# Tuning a minibinder against an ArnR1-like winged helix domain

The target is an ArnR1-like winged helix-turn-helix domain-containing protein from Nitrososphaera. The site is a mostly helical surface, mixing hydrophobic and charged residues from near both ends of the sequence.

Target sequence: MYMKNRSRDEILMEILSGLDEPESRTAIMYKSRLSYAQLQFYHKYLLEKKLIREEDRRWVSTDKGKAFLKASLAASQILNDDSSG

Starting binder, 93 residues: MAEEEKKLKEKLAKLAKEEGKEELYKIFESFVKEILRENGLPDVLDEVLEPFKEIREIPEDKDMDAELIAMVLMRLLRSIMALLRRRRRRRRQ

Backbone model:
């Protein structure tokens, strides 16, 4: 499969979408299709931006992370309401 | 084109940091209104700006969150431009 590079905001949305419940690092790597290097980068980035917190070695989405995801999804959805006709 | 989007994102983030979230939102809303008017579609403004209300609810510290706000605003702007291109193509036939 030819890989298309995902933008940072796309990867952030995918990670946060997978955090309805606290998740281990391994689950995040699998669900979001991250390389090990990407996992390390996004772990640091998400913590610095307070989009997640870490609890008992699991990633937990914060209220800010949930708000960021909600706003990002809403921004994408104006195209999904397009009537094809 | 990616370079132009990167420059715009950096400008939005700088504006958010310098002026604060509320001023950025006023400026962005005015910019979108102008784009819609220039494209003959002022009547879709409410539909296009509905996601913008969700962006305003992101909790933030001005200096810390400017990049995140810029990312979401850029995503919204890309969606608006795609919508405008789609509507223009329909009119040509």
């Amino acid at each position: 499969m030819y890989m298309k590079n995902r933008s940072r905001d796309e990867i952030l949305m995918e990670i946060l979408s997978g955090l309805d419940e606290p998740e281990s690092r391994t689950a995040i790597m699998y669900k979001s299709r991250l390389s090990y290097a990407q996992l390390q980068f996004y772990h640091k980035y998400l913590l610095e931006k307070k989009l997640i917190r870490e609890e008992d070695r699991r990633w937990v989405s914060t209220d800010k992370g949930k708000a960021f995801l909600k706003a990002s999804l809403a921004a994408s959805q104006i195209l999904n309401d397009d009537s094809s006709g | 084109m990616a370079e132009e989007e990167k420059k715009l994102k950096e400008k939005l983030a700088k504006l958010a940091k310098e002026e604060g979230k509320e001023e950025l939102y006023k400026i962005f809303e005015s910019f979108v209104k102008e784009i819609l008017r220039e494209n003959g579609l002022p009547d879709v403004l409410d539909e296009v700006l509905e996601p913008f209300k969700e962006i305003r609810e992101i909790p933030e510290d001005k200096d810390m969150d400017a990049e995140l706000i810029a990312m979401v605003l850029m995503r919204l702007l890309r969606s608006i431009m795609a919508l405008l291109r789609r509507r223009r193509r329909r009119r040509r036939q």

All structures and binding effects here are computed, and none has been tested experimentally. Each round mutates the working design, the best so far, and is compared with it.

## Round 1: R86→V

Is R86→V affinity-enhancing, affinity-reducing or neutral? Prediction: neutral.

In binder helix 4, R86 hydrogen-bonds to the target's L79 backbone and forms a salt bridge with its D82. Valine keeps no steady contact, so these links seem dispensable. Arginine stays.

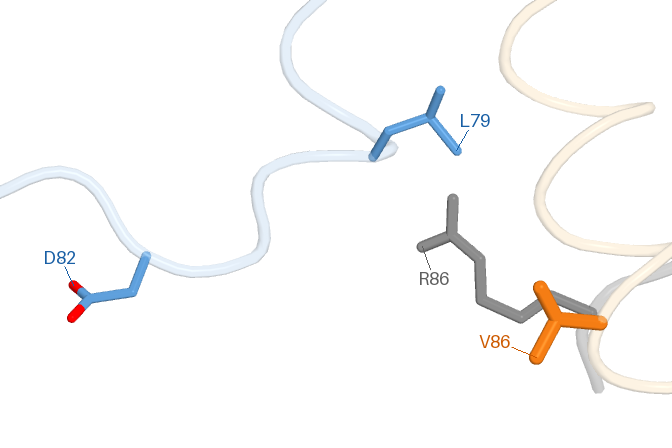
R86→V near target L79 and D82, with the old side chain gray, the new one orange and target residues blue. Throughout, dashed lines are the polar contacts of just the one model drawn; the discussion ignores those that don't recur across predictions.

## Round 2: S79→N

Could S79→N weaken the interaction? Prediction: unlikely; it should stay similar.

Both polar side chains hydrogen-bond from helix 4 to the target's A75 backbone, while packing shifts from target I78 to S76. The exchange looks even, and serine remains.

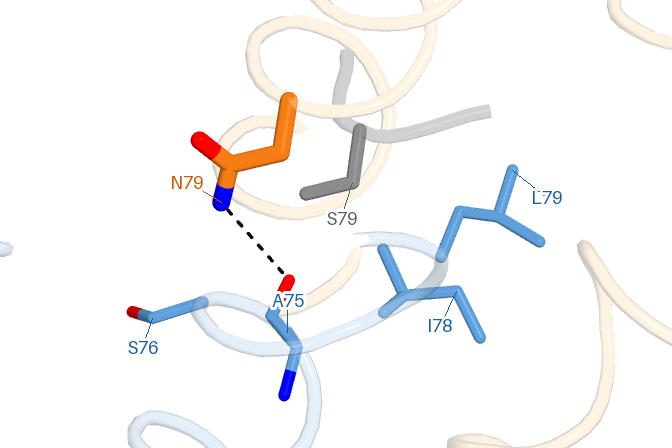
S79→N beside target A75, S76, I78 and L79.

## Round 3: M64→F + S79→H + R90→A

Does the binder bind better with M64→F + S79→H + R90→A? Prediction: no, about the same.

The binder's loop residue M64 only grazes target K49, whereas phenylalanine lies against target K64, A67 and F68. Histidine moves its hydrogen bond from the target's A75 backbone to S76, and alanine gives up R90's contacts. Gains and losses may cancel, and none of these mutations is kept.

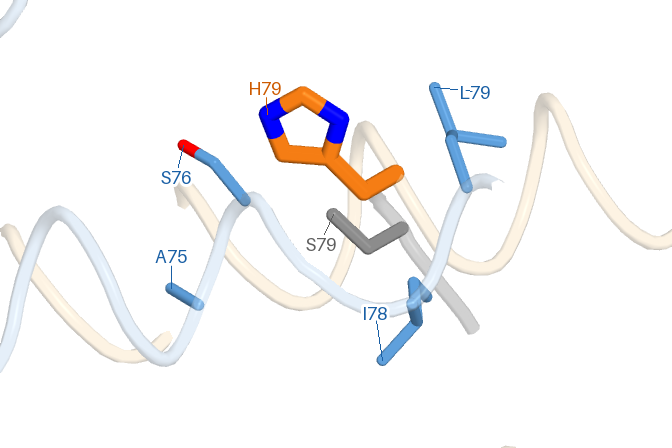
S79→H beside target A75, S76, I78 and L79.

## Round 4: R90→A

Could R90→A alone boost binding? Prediction: no, binding likely stays level.

Near the end of helix 4, the binder loses a salt bridge to target D82 and a hydrogen bond to the S83 backbone. Exposed polar contacts compete with water, which may explain their small worth. R90 stays.

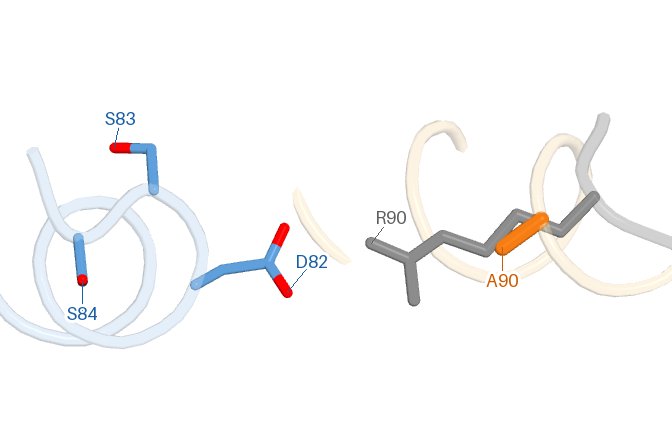
R90→A near target D82, S83 and S84.

## Round 5: M64→L

Does M64→L improve binding? Prediction: yes, an improvement.

Where methionine brushed target K49, leucine nestles against target K64 and F68, plausibly burying more hydrophobic surface. Phenylalanine reached these residues too, but was never tried alone, so the two cannot be compared cleanly. M64→L joins the working design.

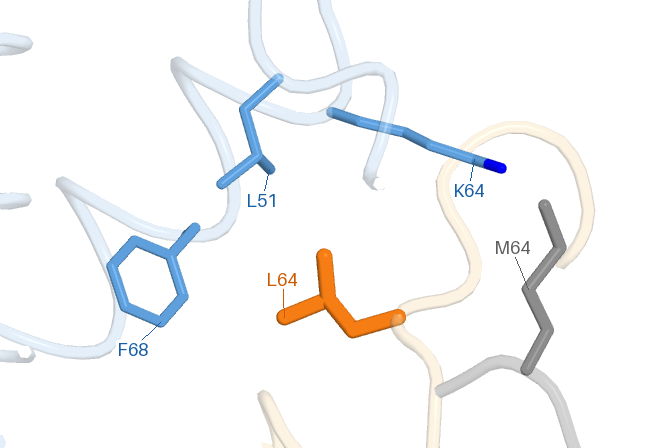
M64→L near target L51, K64 and F68, with the old binder laid onto the new pose.

## Round 6: L76→N

Does L76→N gain or lose affinity? Prediction: it loses affinity.

From helix 4, leucine rests on target A75. Asparagine makes only glancing contact with A75 and I78, and its polar amide probably suits this greasy patch poorly. Leucine is retained.

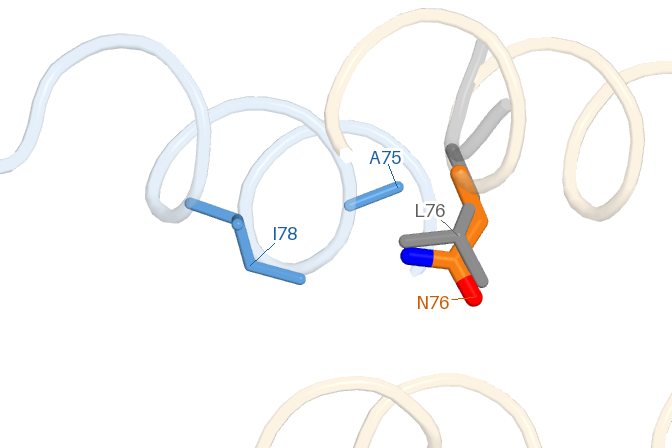
L76→N beside target A75 and I78.

## Round 7: L68→F

Does L68→F enhance affinity, reduce it or leave it alone? Prediction: it reduces affinity sharply.

The binder's L68, in helix 4, sits among target Y45, K49, L51 and F68. With phenylalanine, no reliable bound arrangement emerges. The ring may be too bulky for this pocket, and leucine stays.

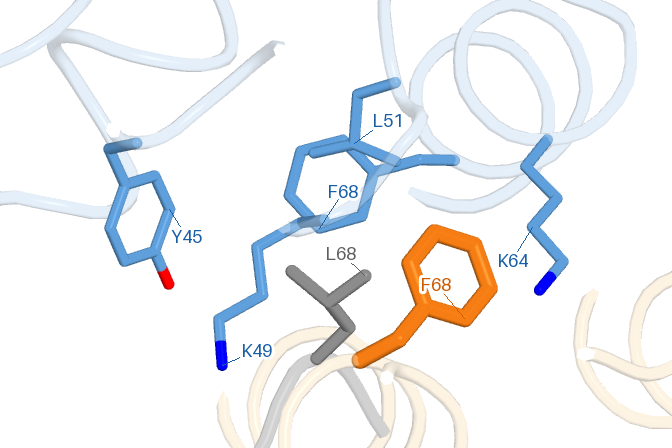
L68→F among target Y45, K49, L51, K64 and F68.

## Round 8: K6→R

Could K6→R weaken the interaction? Prediction: unlikely; it should strengthen it.

Neither side chain at this helix 1 position touches the target steadily, so the contacts do not explain the gain. K6→R is carried forward.

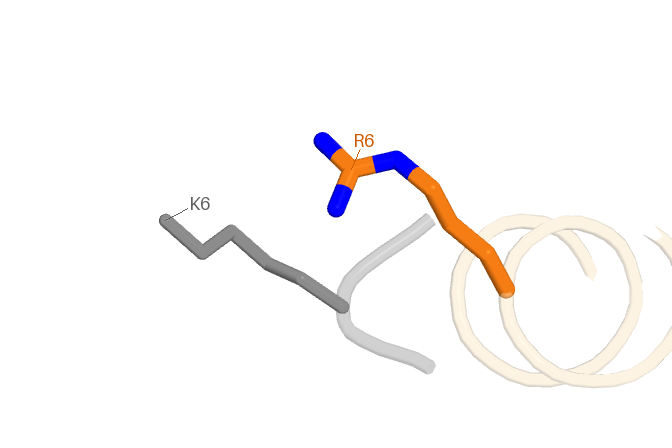
K6→R with the old binder laid onto the new pose and no target residue close enough to draw.

## Round 9: E54→R

Is binding better with E54→R? Prediction: no, worse.

In helix 3, glutamate only skims target A74, and arginine finds no lasting partner. In the starting model E54 lay against target K70, so charge repulsion is a possible, unproven cause. Glutamate remains.

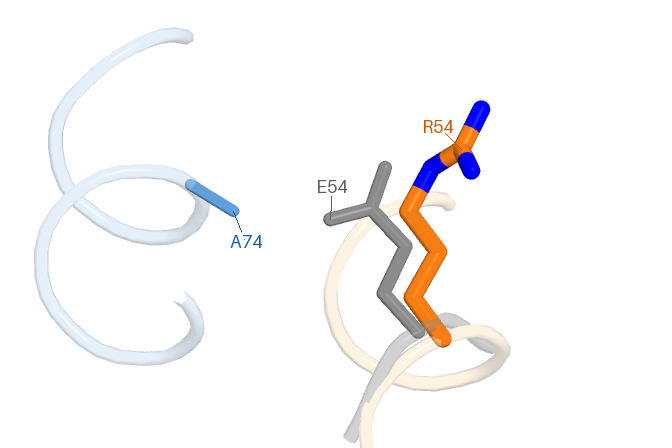
E54→R near target A74.

## Round 10: K62→I + D65→N + V72→F

Could K62→I + D65→N + V72→F boost binding? Prediction: no, it likely reduces binding.

In the binder's loop, position 62 shifts from target D63 to K64, and uncharged N65 loses the salt bridge to target K49. In helix 4, F72 keeps valine's contact with target A71 but trades F68 for S72. Lost charge pairing or extra bulk could be responsible, and all three mutations are dropped.

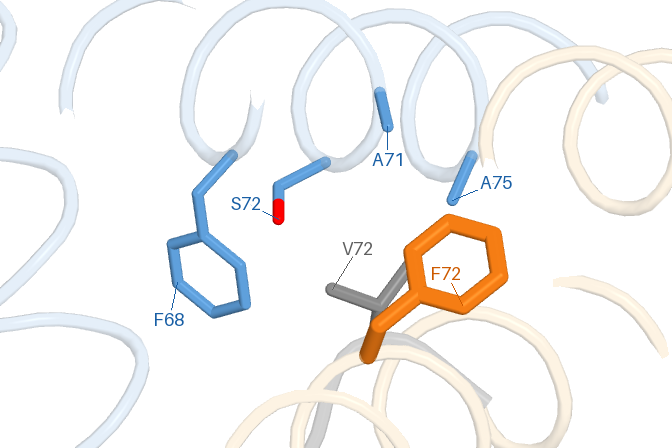
V72→F beside target F68, A71, S72 and A75.

## Round 11: K9→E + E47→R + A82→I

Is K9→E + E47→R + A82→I an improvement in binding? Prediction: yes, an improvement.

Binder E47, in helix 3, hardly reaches target I78. Arginine leans on it and hydrogen-bonds to the backbones of I78 and N80, a natural role for a long hydrogen-bond donor. In helix 4, I82 offers target L79 a larger hydrophobic partner than alanine did. Position 9, in helix 1, has no steady contact either way.

Elsewhere, binder R75 gains a hydrogen bond to the target's S72 backbone, while R86 loses its salt bridge. No single mutation can be credited, and all three enter the working design.

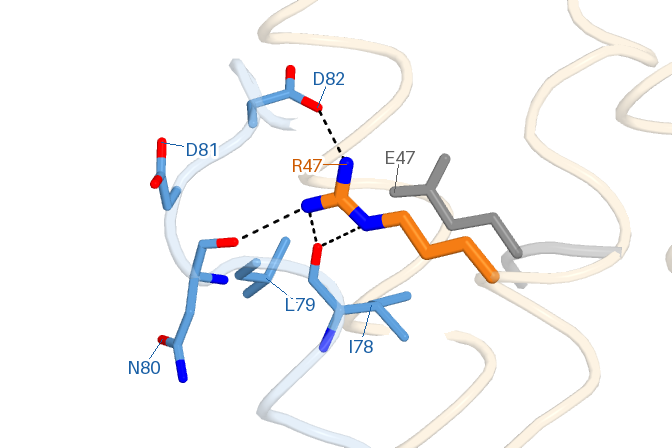
E47→R beside target I78, L79, N80, D81 and D82.

## Round 12: S79→N

In this new setting, does S79→N gain or lose affinity? Prediction: neither; affinity is conserved.

Asparagine reproduces serine's hydrogen bond to the target's A75 backbone and its packing against I78 and L79. Binder R75 loses its bond to the S72 backbone at no evident cost. Serine stays.

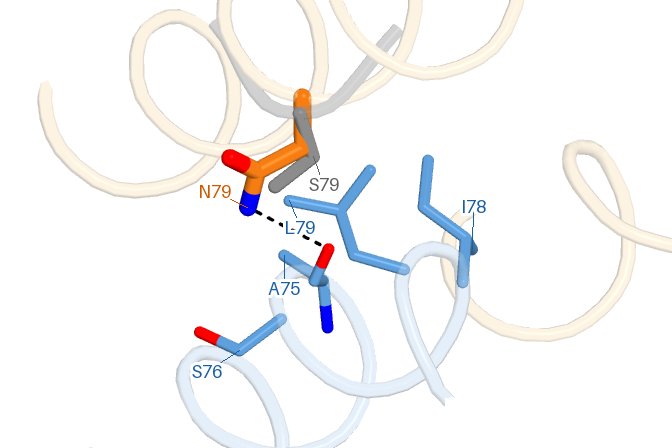
S79→N near target A75, S76, I78 and L79.

## Round 13: K62→A

Is K62→A affinity-enhancing, affinity-reducing or neutral? Prediction: neutral.

Alanine touches target D63 from the loop just as lysine does, suggesting that neither length nor charge matters much here. The working design is unchanged.

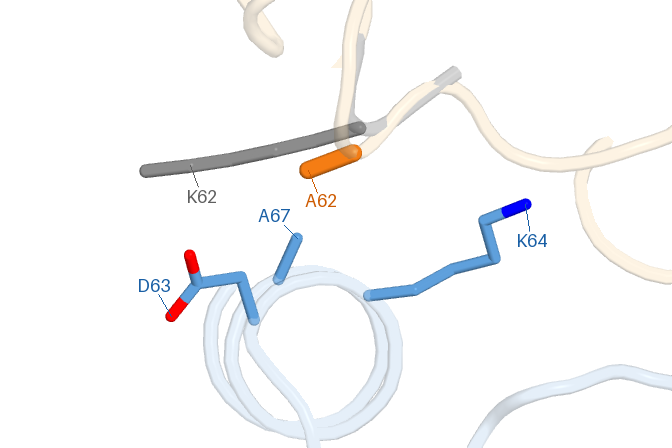
K62→A near target D63, K64 and A67.

## Round 14: I55→T

Could I55→T weaken the interaction? Prediction: yes, it likely weakens it.

In helix 3, isoleucine lightly touches target A71, and threonine lightly touches target D63. The larger change is nearby: binder P51 leaves target A74 and A75, and binder V48 takes its place. The smaller, more polar residue may alter how the helix is seated. Isoleucine is kept.

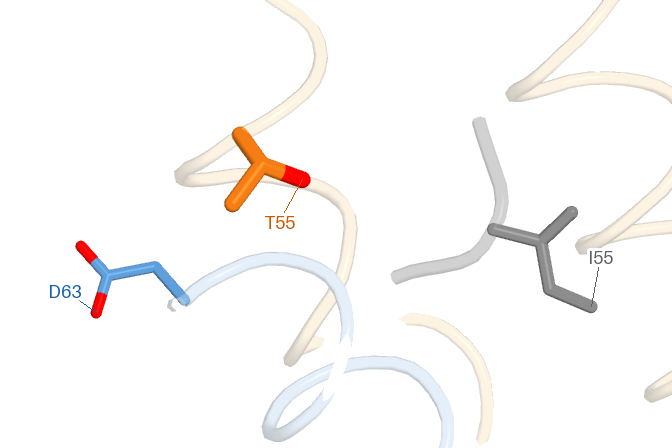
I55→T near target D63, with the old binder laid onto the new pose.

## Round 15: D65→E

Does the binder bind better with D65→E? Prediction: no, worse.

Glutamate preserves the charge but loses aspartate's salt bridge and packing with target K49. The binder's neighboring D63 and L64 also let go of target K64, and a new bridge from binder E54 to target K70 does not compensate. The loop seems to need aspartate's shorter reach, and D65 stays.

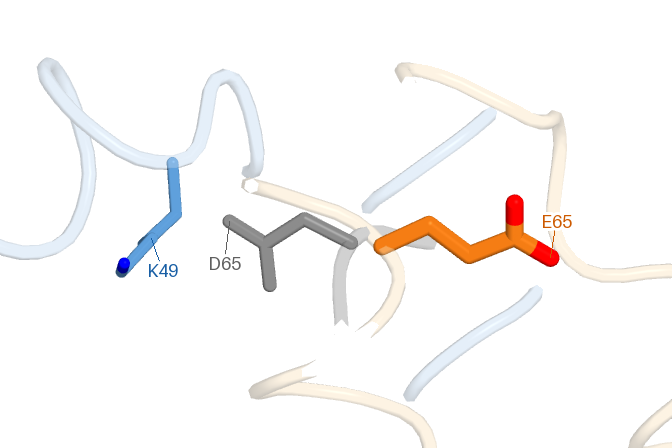
D65→E near target K49.

## Round 16: R47→V + L68→V + I80→L

Could R47→V + L68→V + I80→L boost binding? Prediction: no, it likely reduces binding greatly.

This variant yields no trustworthy model of the complex. Valine cannot make R47's side-chain hydrogen bonds to the target's I78 and N80 backbones, and may underfill L68's pocket. I80, in helix 4, had only marginal contact with target I78. The blame cannot be divided, and the set is discarded.

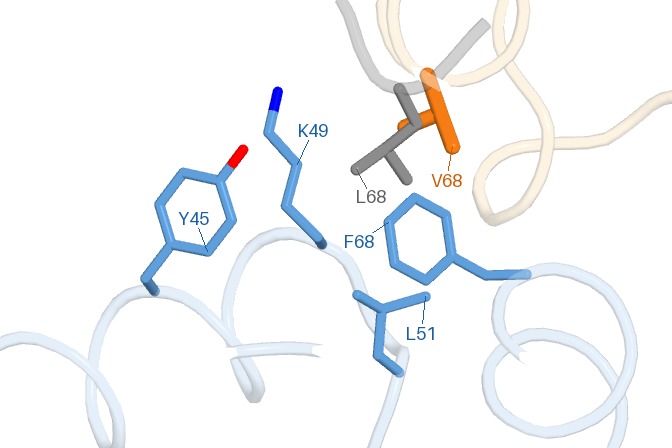
L68→V near target Y45, K49, L51 and F68, with the variant laid onto the earlier design's pose.

## The resulting design

The best design comes from round 11 and carries K6→R + K9→E + E47→R + M64→L + A82→I. It is predicted to bind far better than the starting binder, with a confidently modeled interface.

Final sequence: MAEEERKLEEKLAKLAKEEGKEELYKIFESFVKEILRENGLPDVLDRVLEPFKEIREIPEDKDLDAELIAMVLMRLLRSIMILLRRRRRRRRQ

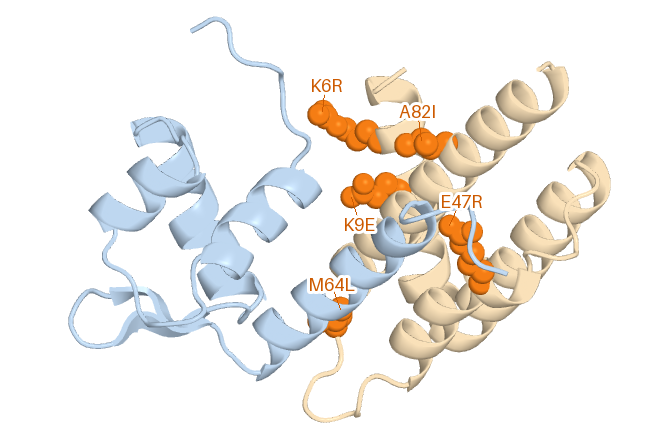
The whole final complex, with the target pale blue, the binder pale orange and side chains that differ from the start as orange spheres.

## What this target wants

The predictions favor well-fitted hydrophobic side chains along helix 4 and the loop before it: binder L64 and L68 around target F68, and L76 against target A75. Binder M71, V72 and P51 extend this packing, though none was mutated alone.

Among polar contacts, they favor a short acidic residue at binder position 65, facing target K49. Binder E67 also pairs with K49, and R75 and R78 with target D9, all left unvaried. R47 and I82, by target I78 and L79, are supported only as part of a group, and R6 is favored for reasons the contacts leave open.

Binder positions 62, 79, 86 and 90 look tolerant of the substitutions tried. The models argue against an aromatic ring at 68, polar replacements at 55 or 76, arginine at 54 and a longer acid at 65.